Mutating a minibinder against an acetyltransferase

Target acetyltransferase: MPELLTPRLRCSPLQLDDWSFFLALQRDPQVMLYIADSRPLAEIREAFDSRLSPWTPGARHWLCLIVRDRQTHEPLGMTGYRHHEDDCAEVGFLFTPQAQGKGYGYESLQALCDFAFSAGGVRRLTATVTAGNIASKSLLQKTGFLLEGELRECYWLNGRWHNDWLFGLLPRDYHRPAAAAG

Starting binder, 68 residues: SLSPEQLERAVATVRIMLREIAEDARERGIEPEEREGGIAAWARRTLGPILAHRFSADQRAQIYRALD

Predicted structure:
């Protein structure tokens, strides 16, 4: 099970005692604004169960890492990816409202991409973002993801059909900043 | 085996999850699963597969004993 370290962050595999944090993210309307409508508890438990499953590179269920402040251990969000056919993988991330706007998403996504393209055995990363989610679009583009398409009226969310922005990242596109000392 | 701190956190989480399951069932008008055989038996029936992802059989036995 991977653990990812950055200057400010420790990203560690989901554990049982992350349940309340996991549930709180899934039920926060600010966090889920562009992600999904409210889900029944049973579906949230199923998602948690799947992400607790032992994970190795190439696994078809989500790798789920809890993003924590490296010094305080405060949970800030979660990040991960799910492997698909031909060693393509789809990334996903959620951050608490308090953790947004501080560069944590970018910092953790860079570490995730580094792992995915190396020990993770991923050939290509993808991301799907509901159109209008400018924060996620900007984060992905800063990391080197390229906008590859827009699917029209493909996703039901908050009472209407939304477009999805489709992003892709190849190893040669990845923007890795110089590692900070320490 | 689990450290005292790990055990305390696991037991607390199991109690939270079971309470939430019971509350959700009640809100939907469904009778919560009976706690026949006590809270440990209820945890094993309801959350056993989830616990198995991170805890060995011995560690799960530790958790079940601490629930009672």
């Amino acid at each position: 099970m991977p653990e990812l370290l950055t200057p400010r962050l420790r990203c560690s595999p989901l554990q049982l005692d992350d349940w309340s944090f996991f549930l709180a993210l899934q039920r926060d309307p600010q966090v889920m604004l562009y992600i999904a409508d409210s889900r029944p508890l049973a579906e949230i438990r199923e998602a948690f169960d799947s992400r607790l499953s032992p994970w190795t590179p190439g696994a078809r269920h989500w790798l789920c890492l809890i993003v924590r402040d490296r010094q305080t251990h405060e949970p800030l969000g979660m990040t991960g990816y799910r492997h698909h056919e031909d060693d393509c993988a789809e990334v996903g991330f959620l951050f608490t409202p308090q953790a947004q706007g501080k560069g944590y998403g970018y910092e953790s996504l860079q570490a995730l991409c580094d792992f995915a393209f190396s020990a993770g055995g991923v050939r290509r990363l993808t991301a799907t973002v509901t159109a209008g989610n400018i924060a996620s679009k900007s984060l992905l583009q800063k990391t080197g993801f390229l906008l590859e398409g827009e699917l029209r009226e493909c996703y039901w969310l908050n009472g209407r059909w939304h477009n999805d922005w489709l992003f892709g990242l190849l190893p040669r596109d990845y923007h890795r900043p110089a590692a900070a000392a320490g | 085996s689990l450290s005292p701190e790990q055990l305390e956190r696991a037991v607390a989480t199991v109690r939270i999850m079971l309470r939430e399951i019971a509350e959700d069932a009640r809100e939907r008008g469904i009778e919560p699963e009976e706690r026949e055989g006590g809270i440990a038996a209820w945890a094993r029936r309801t959350l056993g597969p989830i616990l198995a992802h991170r805890f060995s059989a011995d560690q799960r036995a530790q958790i079940y004993r601490a629930l009672d």

All structures and binding outcomes here come from computation, and none has been measured.

What does L51→M/R54→I, in the binder's second helix, do to the starting design?

Prediction: A large loss. R54 hydrogen-bonds to target Q15 and the backbone of L14 and L52, whereas isoleucine only rests against L16 and L52. M51 also loosens leucine's contact with target L16. Either change could be responsible, and both are dropped.

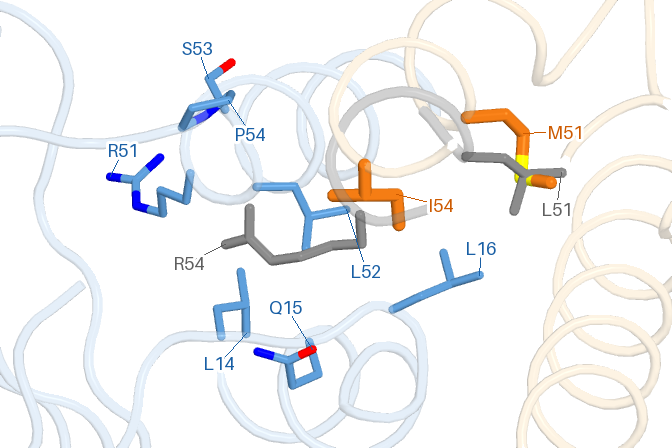
L51→M/R54→I near target L14, Q15, L16 and L52, with old side chains gray, new ones orange and target residues blue. Dashes in these pictures mark polar contacts in a single prediction; the description keeps to bonds found in a majority of the models.

How does the starting design respond to I50→M, also in the second helix?

Prediction: This step is predicted to impair binding severely. I50 lies against target D49, but the variant cannot be placed reliably, so contacts offer no explanation. The starting design stays.

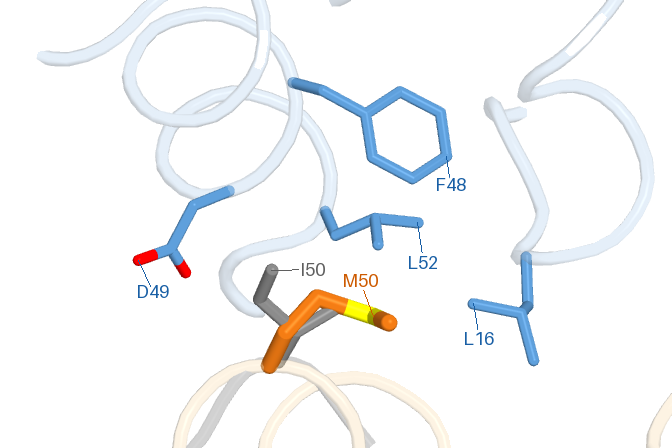
I50→M overlaid on the earlier design's pose, near target L16, F48, D49 and L52.

What follows from T13→I/I16→S in the first helix?

Prediction: The pair is predicted to be very damaging and is discarded. Binder T13 sits against target L16 and D17, while binder I16 grazes W19 and S20. The variant's placement is uncertain, though a wholly nonpolar residue beside D17 may be a poor match.

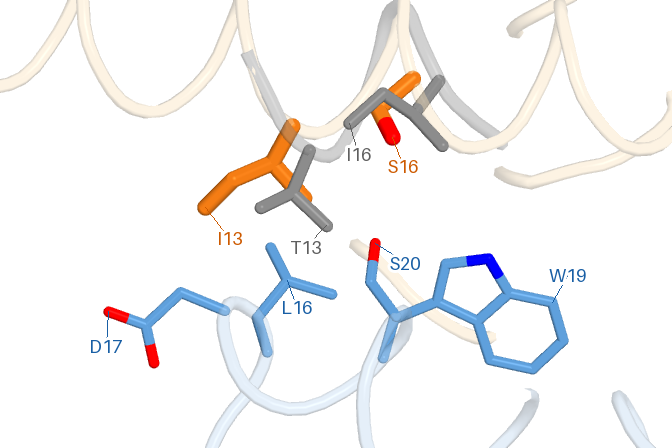
T13→I/I16→S beside target L16, D17, W19 and S20.

What is the effect of I30→E/R35→K, in the binder's loop?

Prediction: A gain, making this the best design so far. Neither position touches the target consistently before or after, so contacts do not explain it. An effect on the binder's own fold is possible.

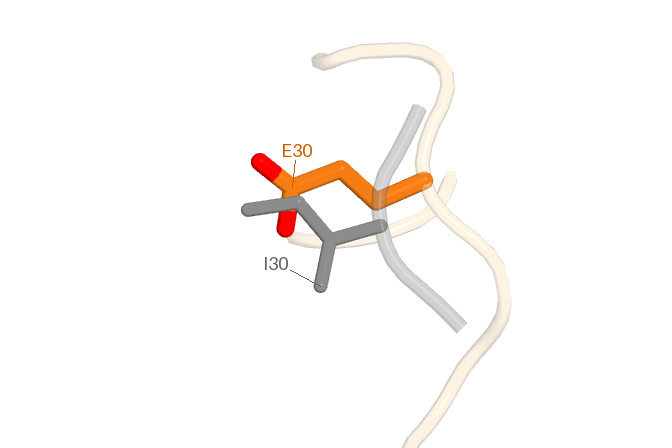
I30→E, with no target residue close enough to be drawn.

On this new background, what does M17→F do in the first helix?

Prediction: The variant is predicted to bind far worse and is dropped. Methionine rests on target W19, and phenylalanine reaches R45 and F48 as well. Binder E20, however, loses its hydrogen bond to W19 while gaining contact with L23 and a salt bridge to R27. The rigid ring may disturb the fit despite touching more of the target.

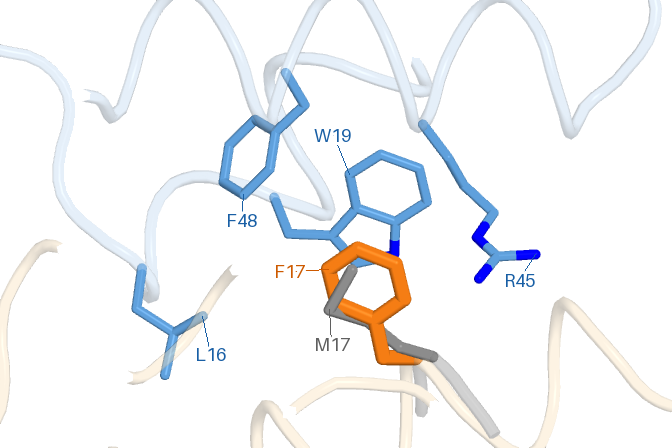
M17→F among target L16, W19, R45 and F48.

How does R9→Y, early in the first helix, fare?

Prediction: It is predicted to diminish binding sharply, so R9 stays. No dependable binding arrangement emerges. Arginine forms a salt bridge with target D17, and neutral tyrosine's inability to replace it is a likely cause.

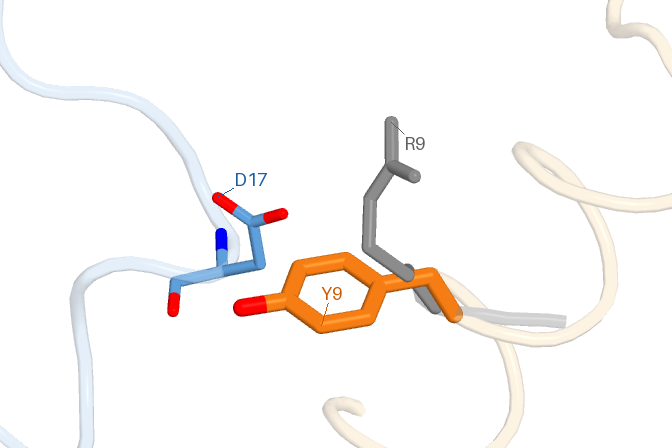
R9→Y overlaid on the earlier design's pose, beside target D17.

What happens when R9→Y/I50→M are made together?

Prediction: A large loss, and neither is kept. Binder R9 pairs with target D17 and I50 touches D49, but the variant's position is unresolved. Since R9→Y alone gives a large loss on this background, the step says little about methionine.

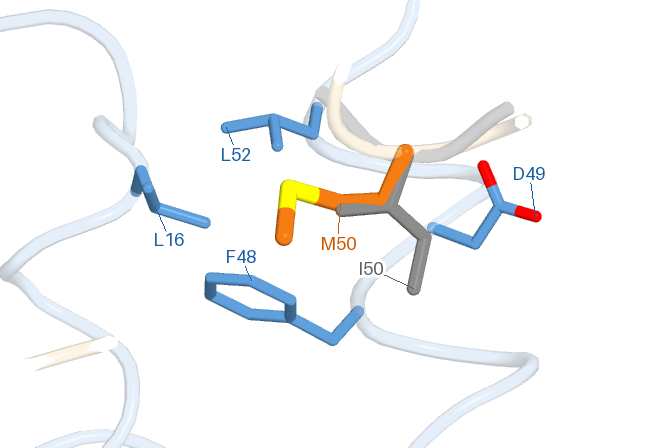
I50→M overlaid on the earlier design's pose, near target L16, F48, D49 and L52.

What comes of M17→I/D24→V, both in the first helix?

Prediction: The pair is predicted to impair binding greatly and is set aside. I17 keeps methionine's contact with target W19 and adds L16, while V24 keeps aspartate's contact with L41 and adds R27. Yet the binder shifts, and its H53 leaves target P54. These β-branched residues may suit the helix or its fit poorly.

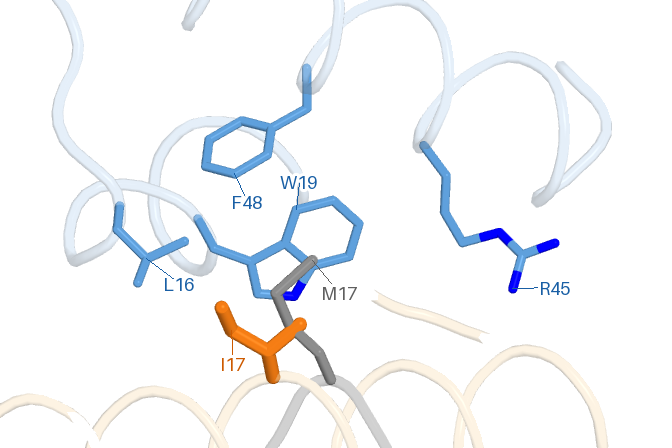
M17→I among target L16, W19, R45 and F48.

How does T13→E/R54→P, with one mutation in each helix, affect the design?

Prediction: A large loss, so neither carries forward. E13 gives up threonine's contact with target L16 and sits against the similarly charged D17. Proline, which tends to disrupt helices, loses arginine's hydrogen bonds to the target backbone at L14 and L52. The binder moves: R9 loses its salt bridge, I21 leaves target R45, and E20 switches its hydrogen bond from target W19 to S20.

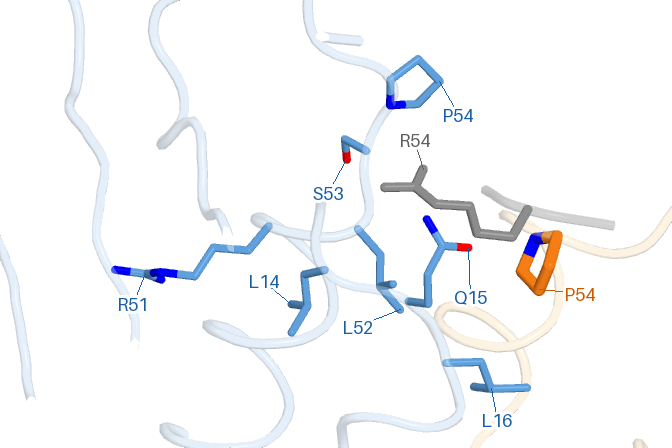
R54→P near target L14, Q15, L16 and L52.

What does E20→Y do in the first helix?

Prediction: It is predicted to be highly damaging, and E20 stays. Glutamate hydrogen-bonds to target W19, presumably through the indole NH. The variant has no trustworthy placement, and a bulky ring may be unable to preserve that bond.

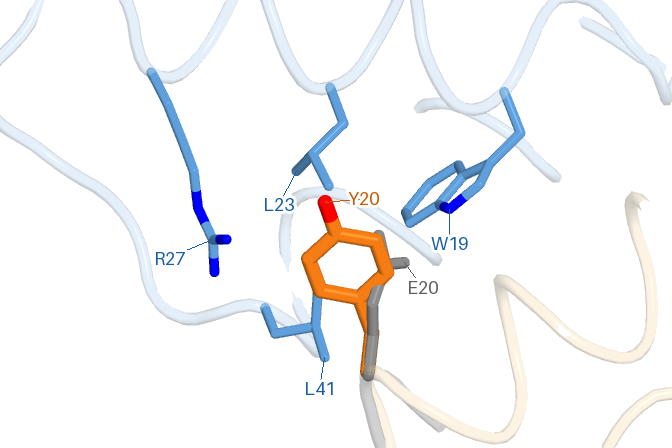
E20→Y near target W19, L23, R27 and L41.

What does I50→M do by itself on the design carrying E30 and K35?

Prediction: Here it is predicted to boost binding, and it joins the best design so far. Isoleucine touches target D49, while the longer, flexible methionine also reaches F48 and L52, plausibly covering more hydrophobic surface. The same mutation gives a large predicted loss on the starting design. Only the loop mutations distinguish the two backgrounds, and contacts do not explain the reversal.

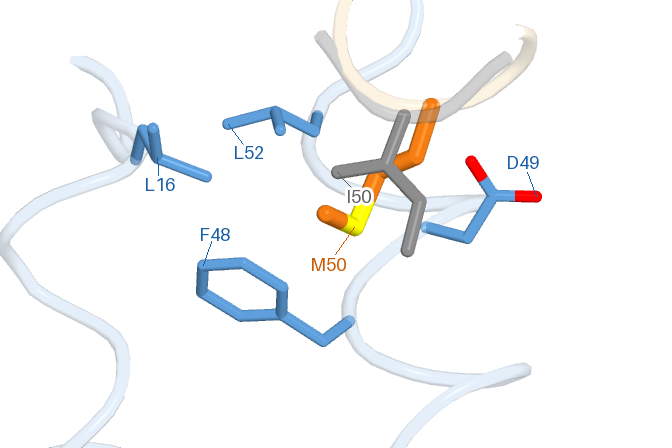
I50→M among target L16, F48, D49 and L52.

How does H53→N/R54→K, late in the second helix, compare?

Prediction: This variant is predicted to bind worse and is not kept. N53 preserves histidine's hydrogen bonds to target D49 and S53 but loses its close packing with D49 and P54. K54 bonds to the target backbone at L14 but no longer at L52. Similar chemistry seems to replace the originals only in part.

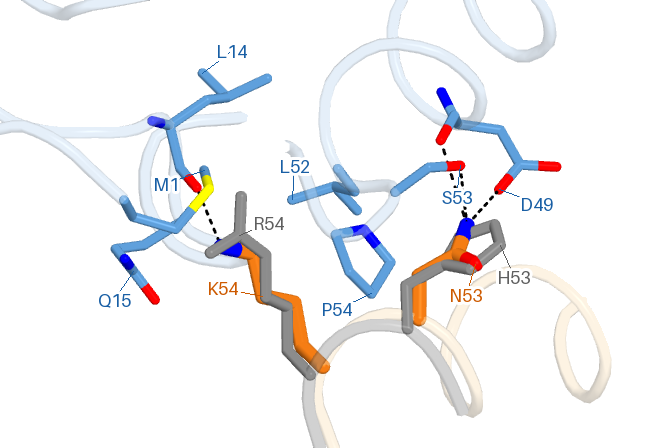
H53→N/R54→K near target L14, D49, L52, S53 and P54.

What results from I21→E/M50→H, spanning both helices?

Prediction: A large loss, and both are discarded. E21 turns isoleucine's contact with target R45 into a salt bridge, and H50 hydrogen-bonds to D49. However, methionine's contacts with target F48 and L52 vanish, and binder H53 loses its bond to D49 and its contact with P54. The new polar interactions apparently do not make up for this.

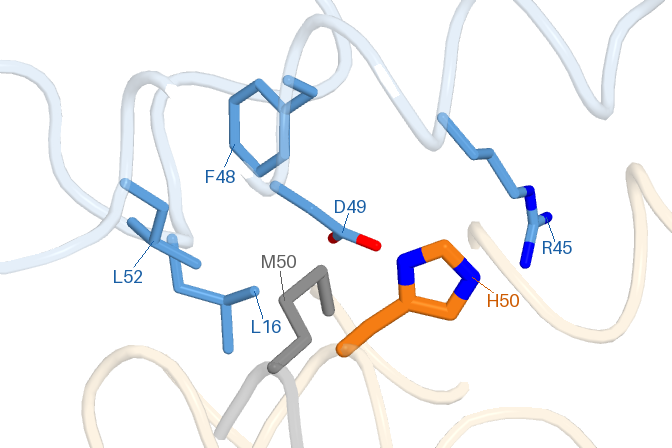
M50→H among target R45, F48, D49 and L52.

What about A10→N/E33→D, in the first helix and the loop?

Prediction: The pair is predicted to improve binding and becomes part of the best design so far. Alanine only brushes target L16, whereas the larger asparagine settles against it. Position 33 has no lasting target contact either way. Fuller contact with L16 may help, but neither mutation is tested alone.

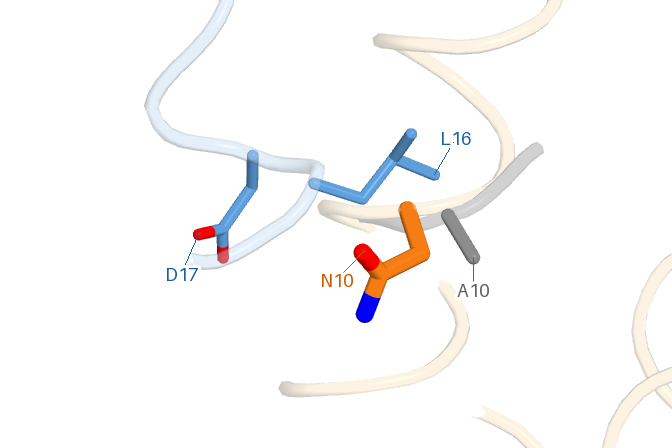
A10→N beside target L16 and D17.

How does the updated design respond to E20→R?

Prediction: Binding is predicted to diminish greatly, so E20 remains. The variant cannot be positioned with confidence. Arginine's side chain cannot accept a hydrogen bond from target W19 as glutamate does, which may explain the loss.

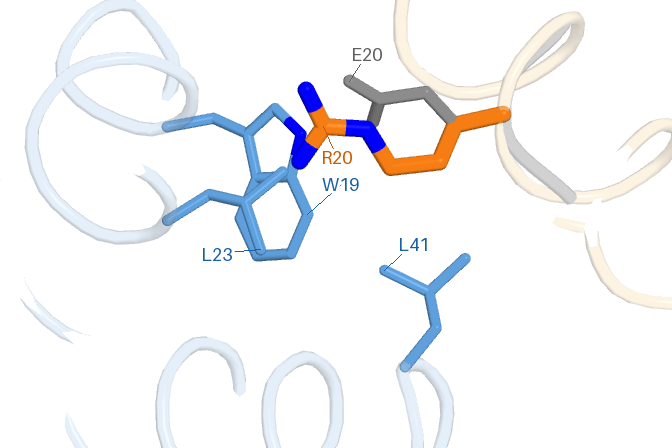
E20→R overlaid on the earlier design's pose, near target W19, L23 and L41.

What is the effect of N10→H/H53→V, one in each helix?

Prediction: A large loss, and neither is retained. H10 keeps asparagine's contact with target L16. Valine loses histidine's hydrogen bonds to target D49 and S53 and only skims L52, S53 and P54, making it the likelier cause. Binder T46 gains a backbone hydrogen bond with target R45, while binder M17 loses contact with that residue.

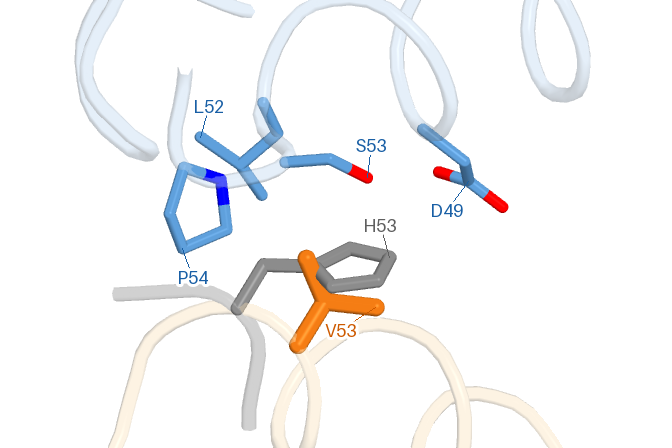
H53→V near target D49, L52, S53 and P54.

What does N10→D/E20→D do in the first helix?

Prediction: The pair is predicted to be tolerated, with essentially no change, and the best design so far stands. D20 keeps the hydrogen bond to target W19, suggesting that the carboxylate matters more than its reach. D10 still touches target L16 but brings a negative charge near D17. Smaller changes, including a hydrogen bond from binder R54 to target Q15, may offset that repulsion.

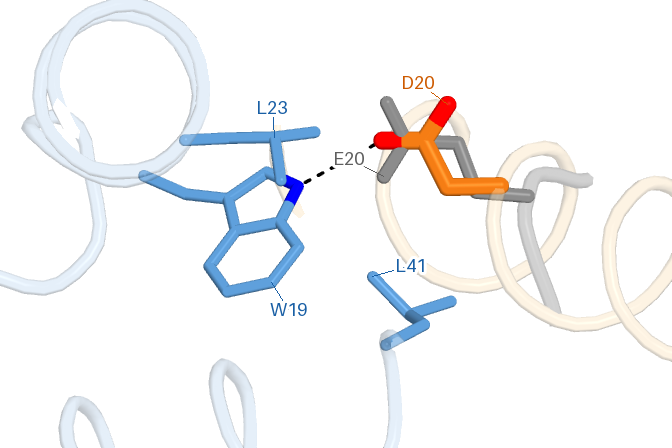
E20→D near target W19, L23 and L41.

The best design overall carries A10→N/I30→E/E33→D/R35→K/I50→M. It has a confidently modelled interface and is predicted to bind far better than the starting design.

Final binder: SLSPEQLERNVATVRIMLREIAEDARERGEEPDEKEGGIAAWARRTLGPMLAHRFSADQRAQIYRALD

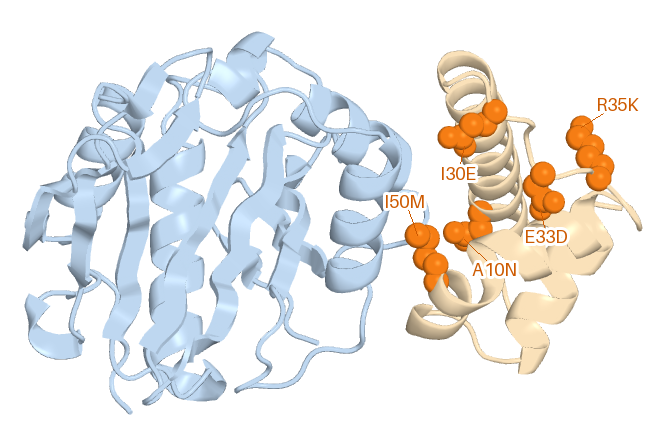
The final complex, with the target pale blue, the binder pale orange and side chains that differ from the start as orange spheres.

On the binder's first helix, the predictions favor arginine at 9 to pair with target D17, flexible methionine at 17 against W19, and a carboxylate at 20 to hydrogen-bond with W19. Binder N10, T13, L51 and F55 surround target L16, while binder I21 and D24 meet R45 and L41, although none of these is tested alone.

On the second helix, they favor methionine at 50 against target F48 and L52, but only with the E30/K35 loop in place. They also favor histidine at 53 for hydrogen bonds to target D49 and S53, and arginine at 54 for the target backbone at L14 and L52.

The predictions argue against tyrosine at binder position 9, phenylalanine at 17, and tyrosine or arginine at 20. Judging from paired mutations, they also discourage nonpolar residues at 53 and 54, and trading hydrophobic contact at 21 and 50 for new polar bonds.